# Fitting a nanobody to a strand edge and an acidic loop on ParB

An exposed strand offers backbone hydrogen bonds to a partner that can line up beside it. A loop mixing carboxylates with aromatic rings is trickier, because covering the rings risks stripping water from the charges. This site on the chromosome partitioning protein ParB from Chloroflexota poses both problems.

The target sequence, possibly just one domain of the protein: MSTEYHIRLIGSQRRSWRVDRLRSLSADFEPKLVQIAEIRELDTVYWFDSEFLPTCRAVIEHAERIRTADVSDPILLSPDGCVVDGMHRVARAFLDGLTSINAVQLLDYPEPDRIS

The starting nanobody: EVQLQASGGGLVQAGGSLRLSCAASGSSVNTYIMAWYRQSPGKERELVAKSSLTSIYYADSVKGRFTISNDAAKNTVDLQMNSLKPEDTAVYYCNAVIYTISPGGITIYEVWGQGTQVTVSS

Modelled complex:
Amino acid sequence: MSTEYHIRLIGSQRRSWRVDRLRSLSADFEPKLVQIAEIRELDTVYWFDSEFLPTCRAVIEHAERIRTADVSDPILLSPDGCVVDGMHRVARAFLDGLTSINAVQLLDYPEPDRIS
Amino acid sequence: EVQLQASGGGLVQAGGSLRLSCAASGSSVNTYIMAWYRQSPGKERELVAKSSLTSIYYADSVKGRFTISNDAAKNTVDLQMNSLKPEDTAVYYCNAVIYTISPGGITIYEVWGQGTQVTVSS
């Protein structure tokens, strides 16, 4: 069984939301165009860290996900404008030479699925 | 999507050895933090051992007796269990995790395999 979670650290609490639930809750929201040049995550360390090294295989696997990403599917933004879901779609749009991408932005975080 | 299949469980005498294997399909085990957990009746599932490309962890109760290792050719994560004790009796589960840390938060993708029973008789 596989599951994808979005997690925020708020004080000493780890708050967790299923990504598919967040997408469902925002499915009826009006998409808006976001300028790709303003997406900060393009210039942050994102997929890799001390536990997930950018080996040649790891880079290839991300490149394939970028190549097959569907840029017509809006990305999901947090209430403060951070990318929650869709960074491969942003990368694909960037490589395709697009200047903007459709996004749906959460108005607020719903009740977490899990607090720990 | 990665799928995990655990095998190698069985019945063994105290002091004996078993080797568990977790086969991955759909992606390389080297892409993930791979782990073995176990659950005894009436107890919560506990982490036994964890392996990534950069680090290995063992629970204190198994340190020195159990060894986790990746086999890239078979695309498996194995748990060699030596000097087995009756208290090692449990259902053993393998687990794979990827996470991404970003300014907006953390995204975790987690997969569980089916369990394999290990029984250590005295």
């Amino acid at each position: 069984m596989s599951t994808e979670y979005h997690i925020r650290l708020i004080g000493s609490q780890r708050r967790s939301w299923r990504v598919d639930r967040l997408r469902s809750l925002s499915a009826d929201f009006e998409p808006k165009l976001v300028q790709i040049a303003e997406i900060r995550e393009l210039d942050t360390v994102y997929w890799f860290d001390s536990e997930f090294l950018p080996t040649c295989r790891a880079v290839i696997e991300h490149a394939e996900r970028i190549r097959t990403a569907d840029v017509s599917d809006p990305i999901l933004l947090s209430p403060d404008g951070c990318v929650v879901d869709g960074m491969h779609r942003v990368a694909r749009a960037f490589l395709d030479g697009l200047t903007s991408i459709n996004a749906v932005q959460l108005l607020d975080y719903p009740e977490p699925d899990r607090i720990s | 999507e990665v799928q995990l299949q655990a095998s190698g469980g069985g019945l063994v005498q105290a002091g004996g050895s078993l080797r568990l294997s977790c086969a991955a399909s759909g992606s390389s085990v080297n892409t993930y933090i791979m782990a073995w957990y176990r659950q005894s009746p009436g107890k919560e599932r506990e982490l036994v051992a964890k392996s990534s490309l950069t680090s290995i962890y063992y629970a204190d109760s198994v340190k020195g007796r159990f060894t986790i290792s990746n086999d890239a050719a078979k695309n498996t994560v194995d748990l060699q269990m030596n000097s087995l004790k009756p208290e090692d009796t449990a259902v053993y589960y393998c687990n794979a995790v990827i996470y991404t840390i970003s300014p907006g938060g953390i995204t975790i993708y987690e997969v569980w395999g089916q369990g394999t029973q290990v029984t250590v008789s005295s």

Every structure and binding outcome here is computed, and none is measured. Numbering is sequential along each chain, with no antibody scheme applied.

At the start, binder residues 106, 108, 110 and 112 pair through their backbones with target Ile7, Tyr5, Thr3 and Met1. All three CDRs meet the target loop running from Thr44 to Leu53, and CDR1 also reaches Glu61 on a helix. Each variant is built on the best design so far, called the reference, and compared with it. Swaps always refer to the binder.

## Where CDR1 and CDR2 meet the target

For Ser28Lys in CDR1, the predicted consequence for complex formation is a loss. The serine only grazes target Arg57 and Glu61, and with lysine the complex can no longer be modelled reliably. Lysine could pair with the glutamate, but it also brings positive charge near the arginine, which may be the trouble.

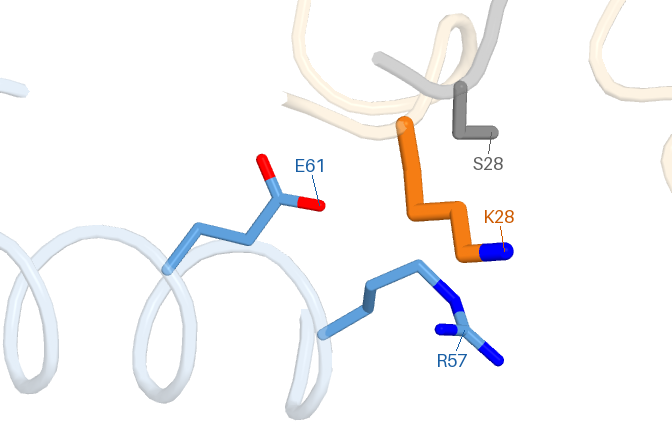
Ser28Lys beside target Arg57 and Glu61, with the old side chain gray, the new one orange and target residues blue. Here and below, any dashes link polar atoms that lie close in one sampled model; the text goes by what most predictions agree on, which may be fewer bonds.

Ser52Ile in CDR2 seems to diminish predicted affinity. The serine hydrogen-bonds to target Glu51, whereas the variant has no dependable placement. Isoleucine probably puts hydrocarbon where the carboxylate needs a donor.

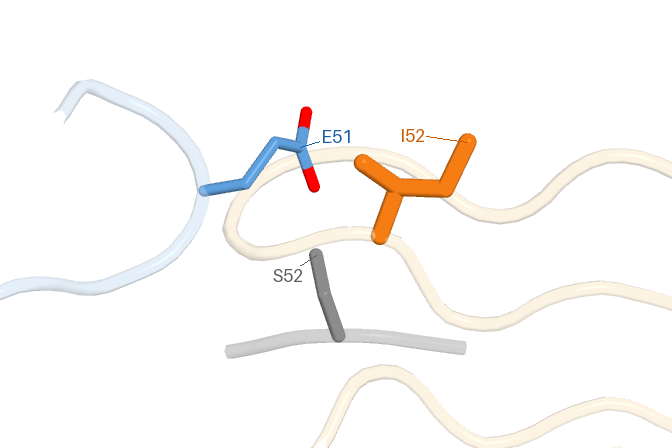
Ser52Ile near target Glu51, overlaid on the earlier design's pose.

Taken alone, Thr54Val in CDR2 is predicted to bind more tightly than the reference. Threonine hydrogen-bonds to the backbone of target Ser50 and rests against Leu53. Valine, nearly the same shape, gives up that bond and lies against both Glu51 and Leu53, so nonpolar contact appears to be worth more here than the hydroxyl. This variant becomes the reference.

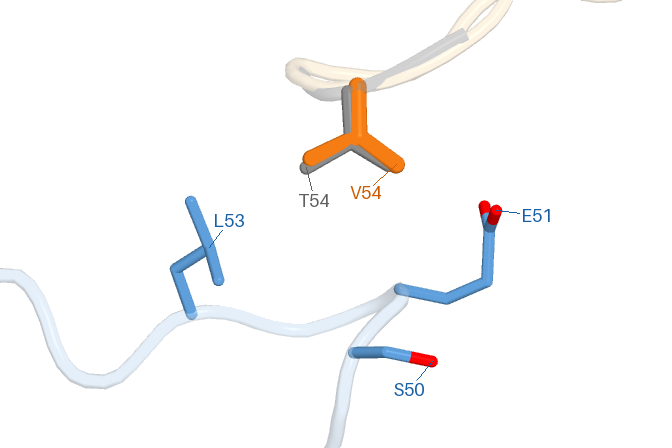
Thr54Val with target Ser50, Glu51 and Leu53.

## The CDR3 turn and the surroundings of Glu51 and Phe52

Gly104Glu in CDR3 brings a large computed loss in binding. The glycine backbone hydrogen-bonds to target Arg8, but despite that positive neighbor, glutamate yields no trustworthy complex. Following binder Pro103, this position may need backbone angles that come easily only to glycine.

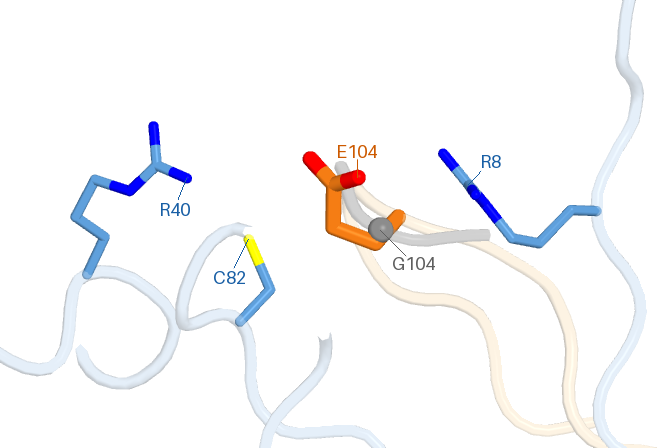
Gly104Glu among target Arg8, Arg40 and Cys82.

Ile33Thr + Ser52Thr, in CDR1 and CDR2, looks to cut predicted affinity sharply. In the reference, Ile33 covers target Glu51 and Phe52 while Ser52 bonds to Glu51, and the variant's placement is uncertain. One swap removes nonpolar surface and the other adds a methyl beside the hydroxyl, so either could be responsible.

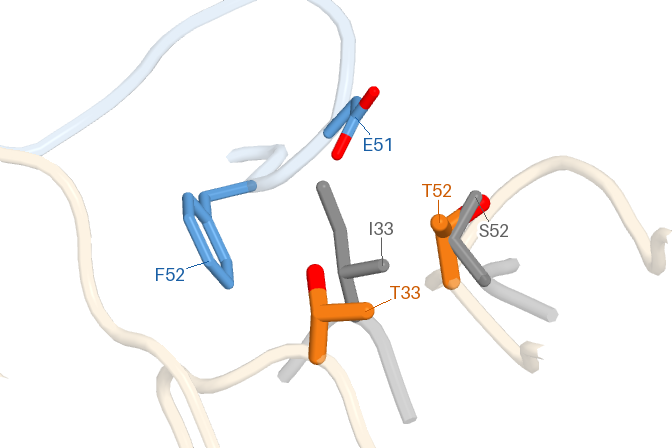
Ile33Thr + Ser52Thr beside target Glu51 and Phe52.

The CDR1 variant Ser27Glu + Tyr32Pro is expected to bind far less tightly than the reference. Ser27 hydrogen-bonds to target Glu61, Tyr32 just brushes Phe52, and no convincing arrangement survives the swaps. Glutamate could repel Glu61 and proline could distort the loop, but the two effects cannot be separated.

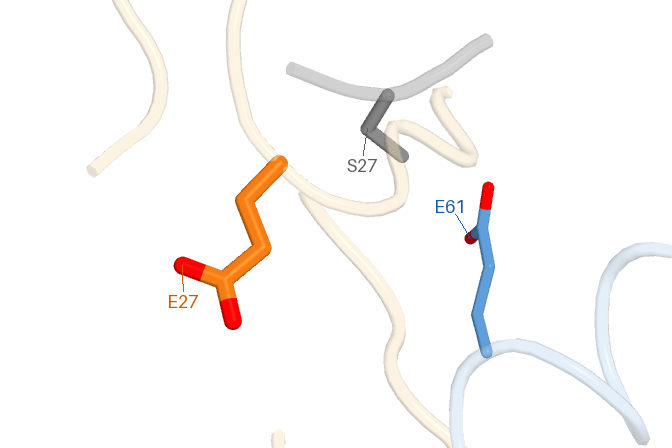
Ser27Glu near target Glu61, with the variant superimposed on the earlier pose.

With Ser55Leu in CDR2, the modelled result is a heavy loss in binding. The serine makes only marginal contact with target Glu51, yet leucine leaves the docking unresolved. A larger, greasy group may crowd the carboxylate.

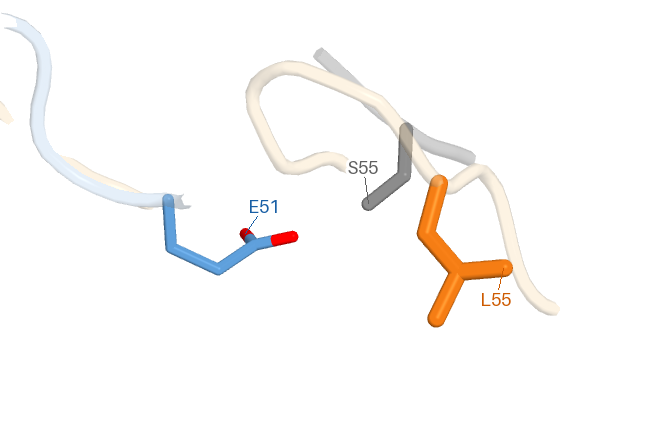
Ser55Leu near target Glu51, overlaid on the earlier pose.

Ser55Tyr also seems to reduce predicted affinity greatly. The light contact with Glu51 again gives way to an uncertain complex. Since tyrosine keeps a hydroxyl, bulk is the likelier problem shared by both swaps.

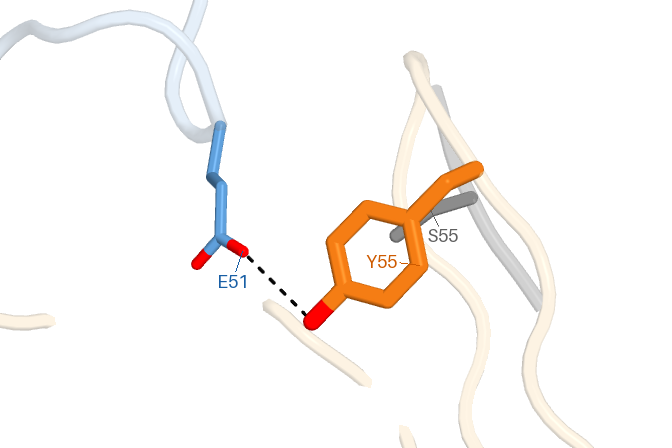
Ser55Tyr beside target Glu51.

By itself, Val97Leu at the base of CDR3 is predicted to bind much more weakly. Valine hardly reaches target Phe52, and the leucine variant has no reliable placement. So faint a contact does not explain the result, though a change in the loop's own packing might.

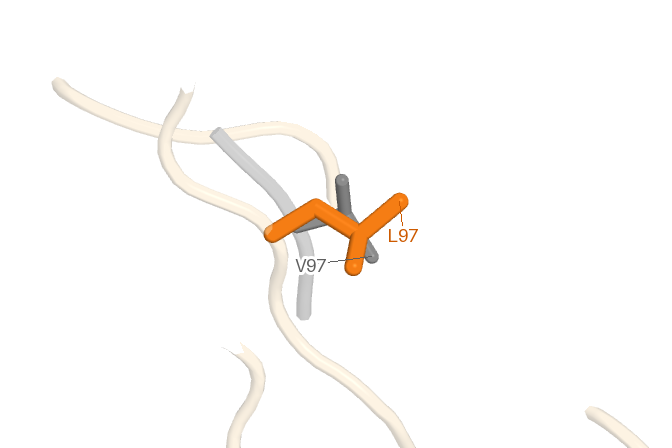
Val97Leu, with no target residue close enough to be drawn.

For Ser52Tyr, the computed consequence is a large loss in binding. The serine's bond to target Glu51 is replaced by no well-defined interface. Tyrosine carries its hydroxyl much farther out, and together with the isoleucine result this suggests that the position needs a short donor.

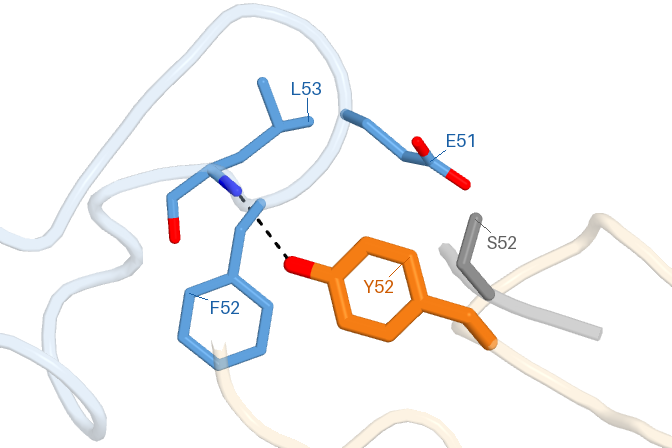
Ser52Tyr with target Glu51, Phe52 and Leu53.

Ile33Ser appears to lower modelled affinity steeply. Isoleucine lies across target Glu51 and Phe52, while serine gives no credible complex. This single swap supports a need for nonpolar bulk at 33, which would also fit the earlier variant carrying threonine there.

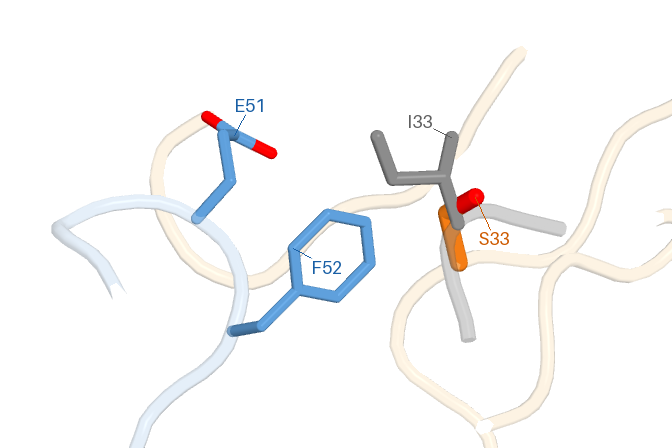
Ile33Ser near target Glu51 and Phe52, superimposed on the earlier pose.

## The CDR3 strand and the contact with Phe52

On its own, Tyr109Gln is expected to bind far less tightly than the reference. The tyrosine sits against target Ser2 within the paired strand, and with glutamine the binder cannot be placed with confidence. The ring may shield the backbone pairing or help keep CDR3 extended.

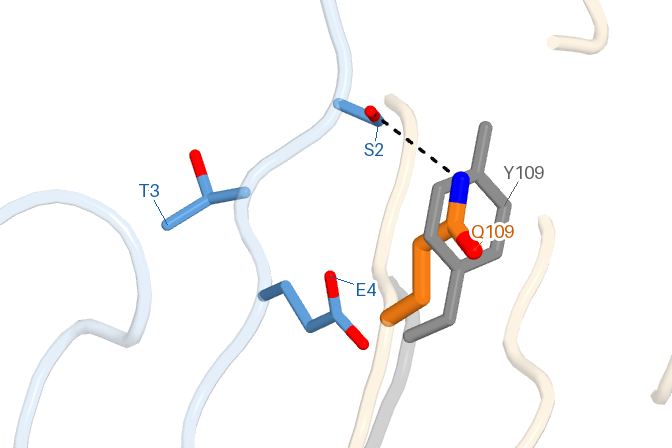
Tyr109Gln alongside target Ser2, Thr3 and Glu4.

Ile98Thr in CDR3 brings a large predicted gain in binding. Both side chains contact target Phe52, so the visible differences lie elsewhere. Binder Ser27 gains a hydrogen bond to target Arg65, Thr31 settles against Ala58, and Tyr99 gains a hydrogen bond to Asp49.

Binder Gly104 meanwhile loses its bond to Arg8, so that bond looks dispensable. The smaller, more polar residue at 98 may let the loops seat differently. This variant, which retains Val54, is the new reference.

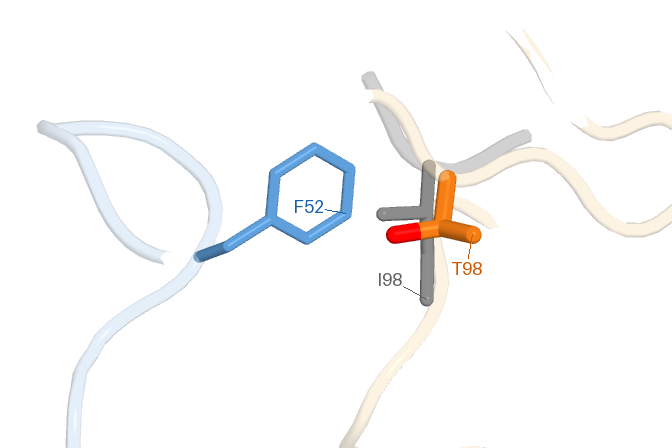
Ile98Thr beside target Phe52.

Ile33Leu + Ile108Trp seems to diminish predicted affinity severely. Ile33 contacts target Glu51 and Phe52, while Ile108 pairs with the Tyr5 backbone and leans on Ile7. The variant has no dependable binding mode. Tryptophan may overfill its space or leucine may fit Phe52 poorly, and neither is tested alone.

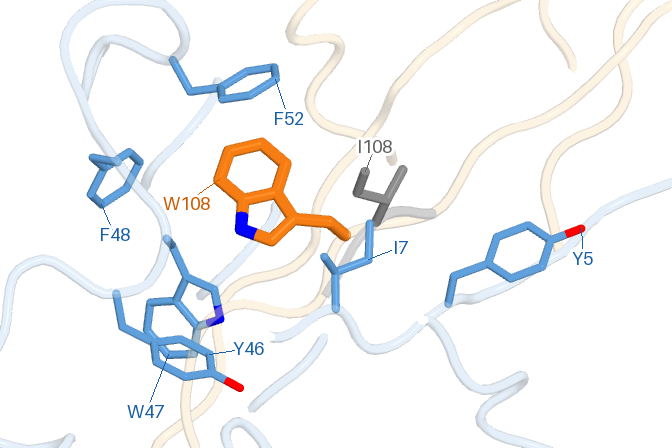
Ile108Trp overlaid on the earlier pose, among target Tyr5, Ile7, Tyr46, Trp47, Phe48 and Phe52.

Taken alone, Thr98Gln is predicted to bind about as tightly as the reference. Glutamine keeps the contact with target Phe52, although binder Ser27 loses its bond to Arg65 and Ile101 loses contact with Asp49. Because the longer glutamine does about as well, polarity may explain threonine's advantage over isoleucine better than size does. Thr98 stays.

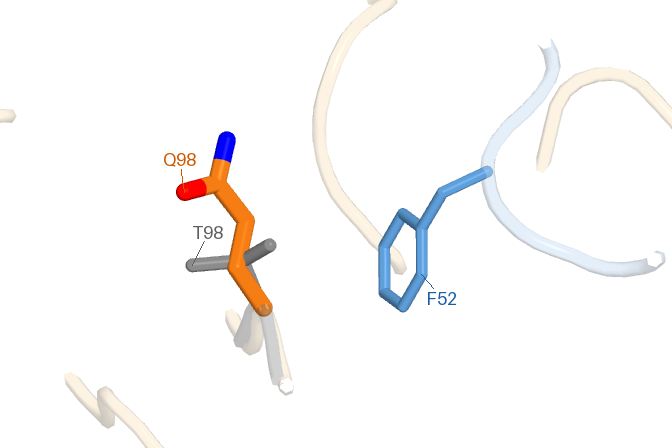
Thr98Gln beside target Phe52.

## CDR3 against Tyr46 and Asp49

For Tyr99Arg + Thr100Ser, the computed consequence is a gain in binding. Tyr99 hydrogen-bonds to target Asp49 and contacts both it and Phe52. Arginine forms a salt bridge with Asp49 and still lies against the ring. At 100, threonine touches target Tyr46 and Trp47, whereas serine keeps only Tyr46.

Arginine suits an acid beside an aromatic ring, so the salt bridge is a plausible cause, but the gain belongs to the pair. Both swaps enter the reference.

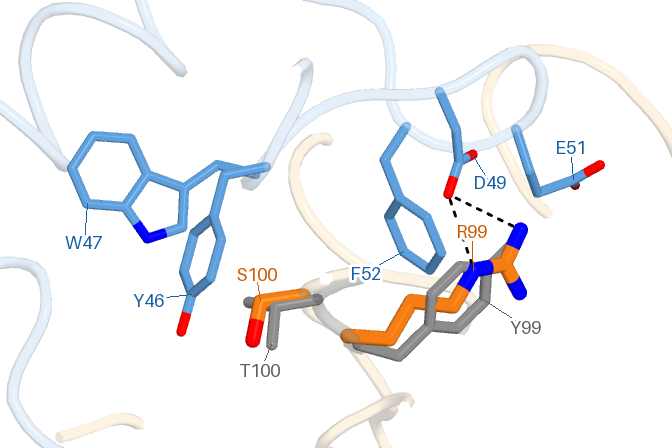
Tyr99Arg + Thr100Ser with target Tyr46, Trp47, Asp49, Glu51 and Phe52.

Arg99Asp + Ile101Met looks to reduce modelled affinity drastically. In the reference, Arg99 pairs with target Asp49, and Ile101 touches that residue while bonding backbone to backbone with Tyr46. The variant yields no reliable complex. Repulsion between the two aspartates is the natural suspect, though methionine may contribute.

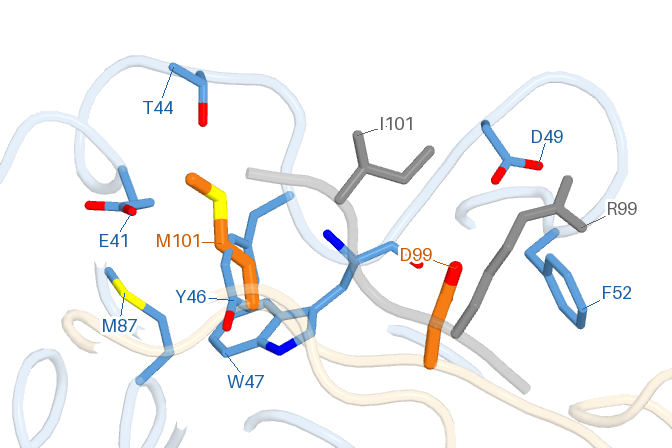
Arg99Asp + Ile101Met superimposed on the earlier pose, near target residues including Tyr46, Trp47, Asp49 and Phe52.

By itself, Ile101Leu is expected to bind about as tightly as the reference. Leucine preserves the backbone bond to target Tyr46 and the contact with Asp49, while binder Ser102 loses touch with Tyr46. The exact branching seems to matter little here, and Ile101 stays.

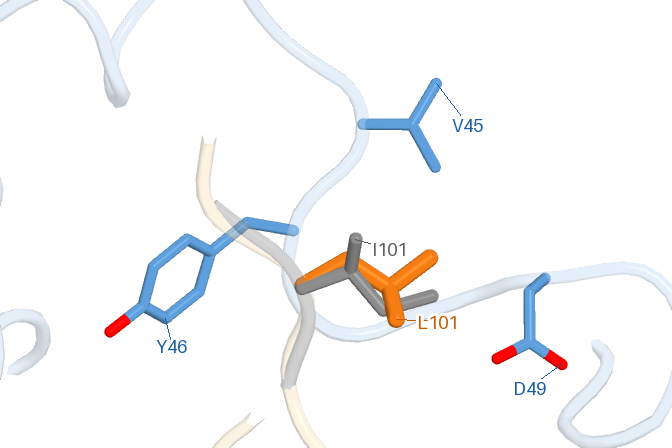
Ile101Leu with target Val45, Tyr46 and Asp49.

## The resulting interface

The best design overall carries Thr54Val + Ile98Thr + Tyr99Arg + Thr100Ser. It is predicted to bind far better than the starting nanobody, and its interface is modelled with confidence.

Its sequence: EVQLQASGGGLVQAGGSLRLSCAASGSSVNTYIMAWYRQSPGKERELVAKSSLVSIYYADSVKGRFTISNDAAKNTVDLQMNSLKPEDTAVYYCNAVTRSISPGGITIYEVWGQGTQVTVSS

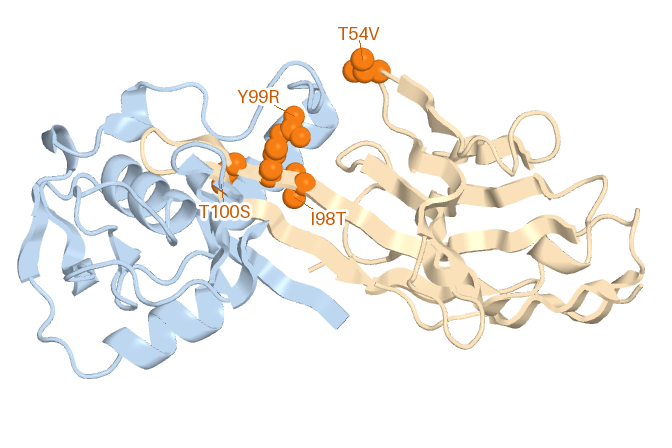
The whole final complex, with the target pale blue, the binder pale orange and the side chains that differ from the start as orange spheres.

## What this target wants from a binder

The predictions favor an extended CDR3 whose backbone pairs with the target's first strand through binder positions 106, 108, 110 and 112. Tyrosine is preferred to glutamine at 109, and glycine to glutamate in the turn at 104.

On the acidic, aromatic loop, they favor nonpolar Ile33 over target Glu51 and Phe52, and Val54 against Leu53. Short donors suit binder positions 52 and 55, where both serines hydrogen-bond to Glu51 in the final model. Position 98 does well with a neutral polar residue, threonine or glutamine, against Phe52. Arg99 facing Asp49 is favored in combination with Ser100, and 101 accepts isoleucine or leucine.

At the helix, the favored design keeps small polar residues at binder positions 27, 28 and 31, all hydrogen-bonded to target Glu61, with 28 using its backbone.

The predictions argue against bulk at 52 or 55, serine at 33, lysine at 28 and leucine at 97. Acids facing target Asp49 or Glu61 also look risky, though both are tested only in double swaps. A light contact does not make a position free to change, since swaps at 28, 55 and 97 all cost predicted affinity.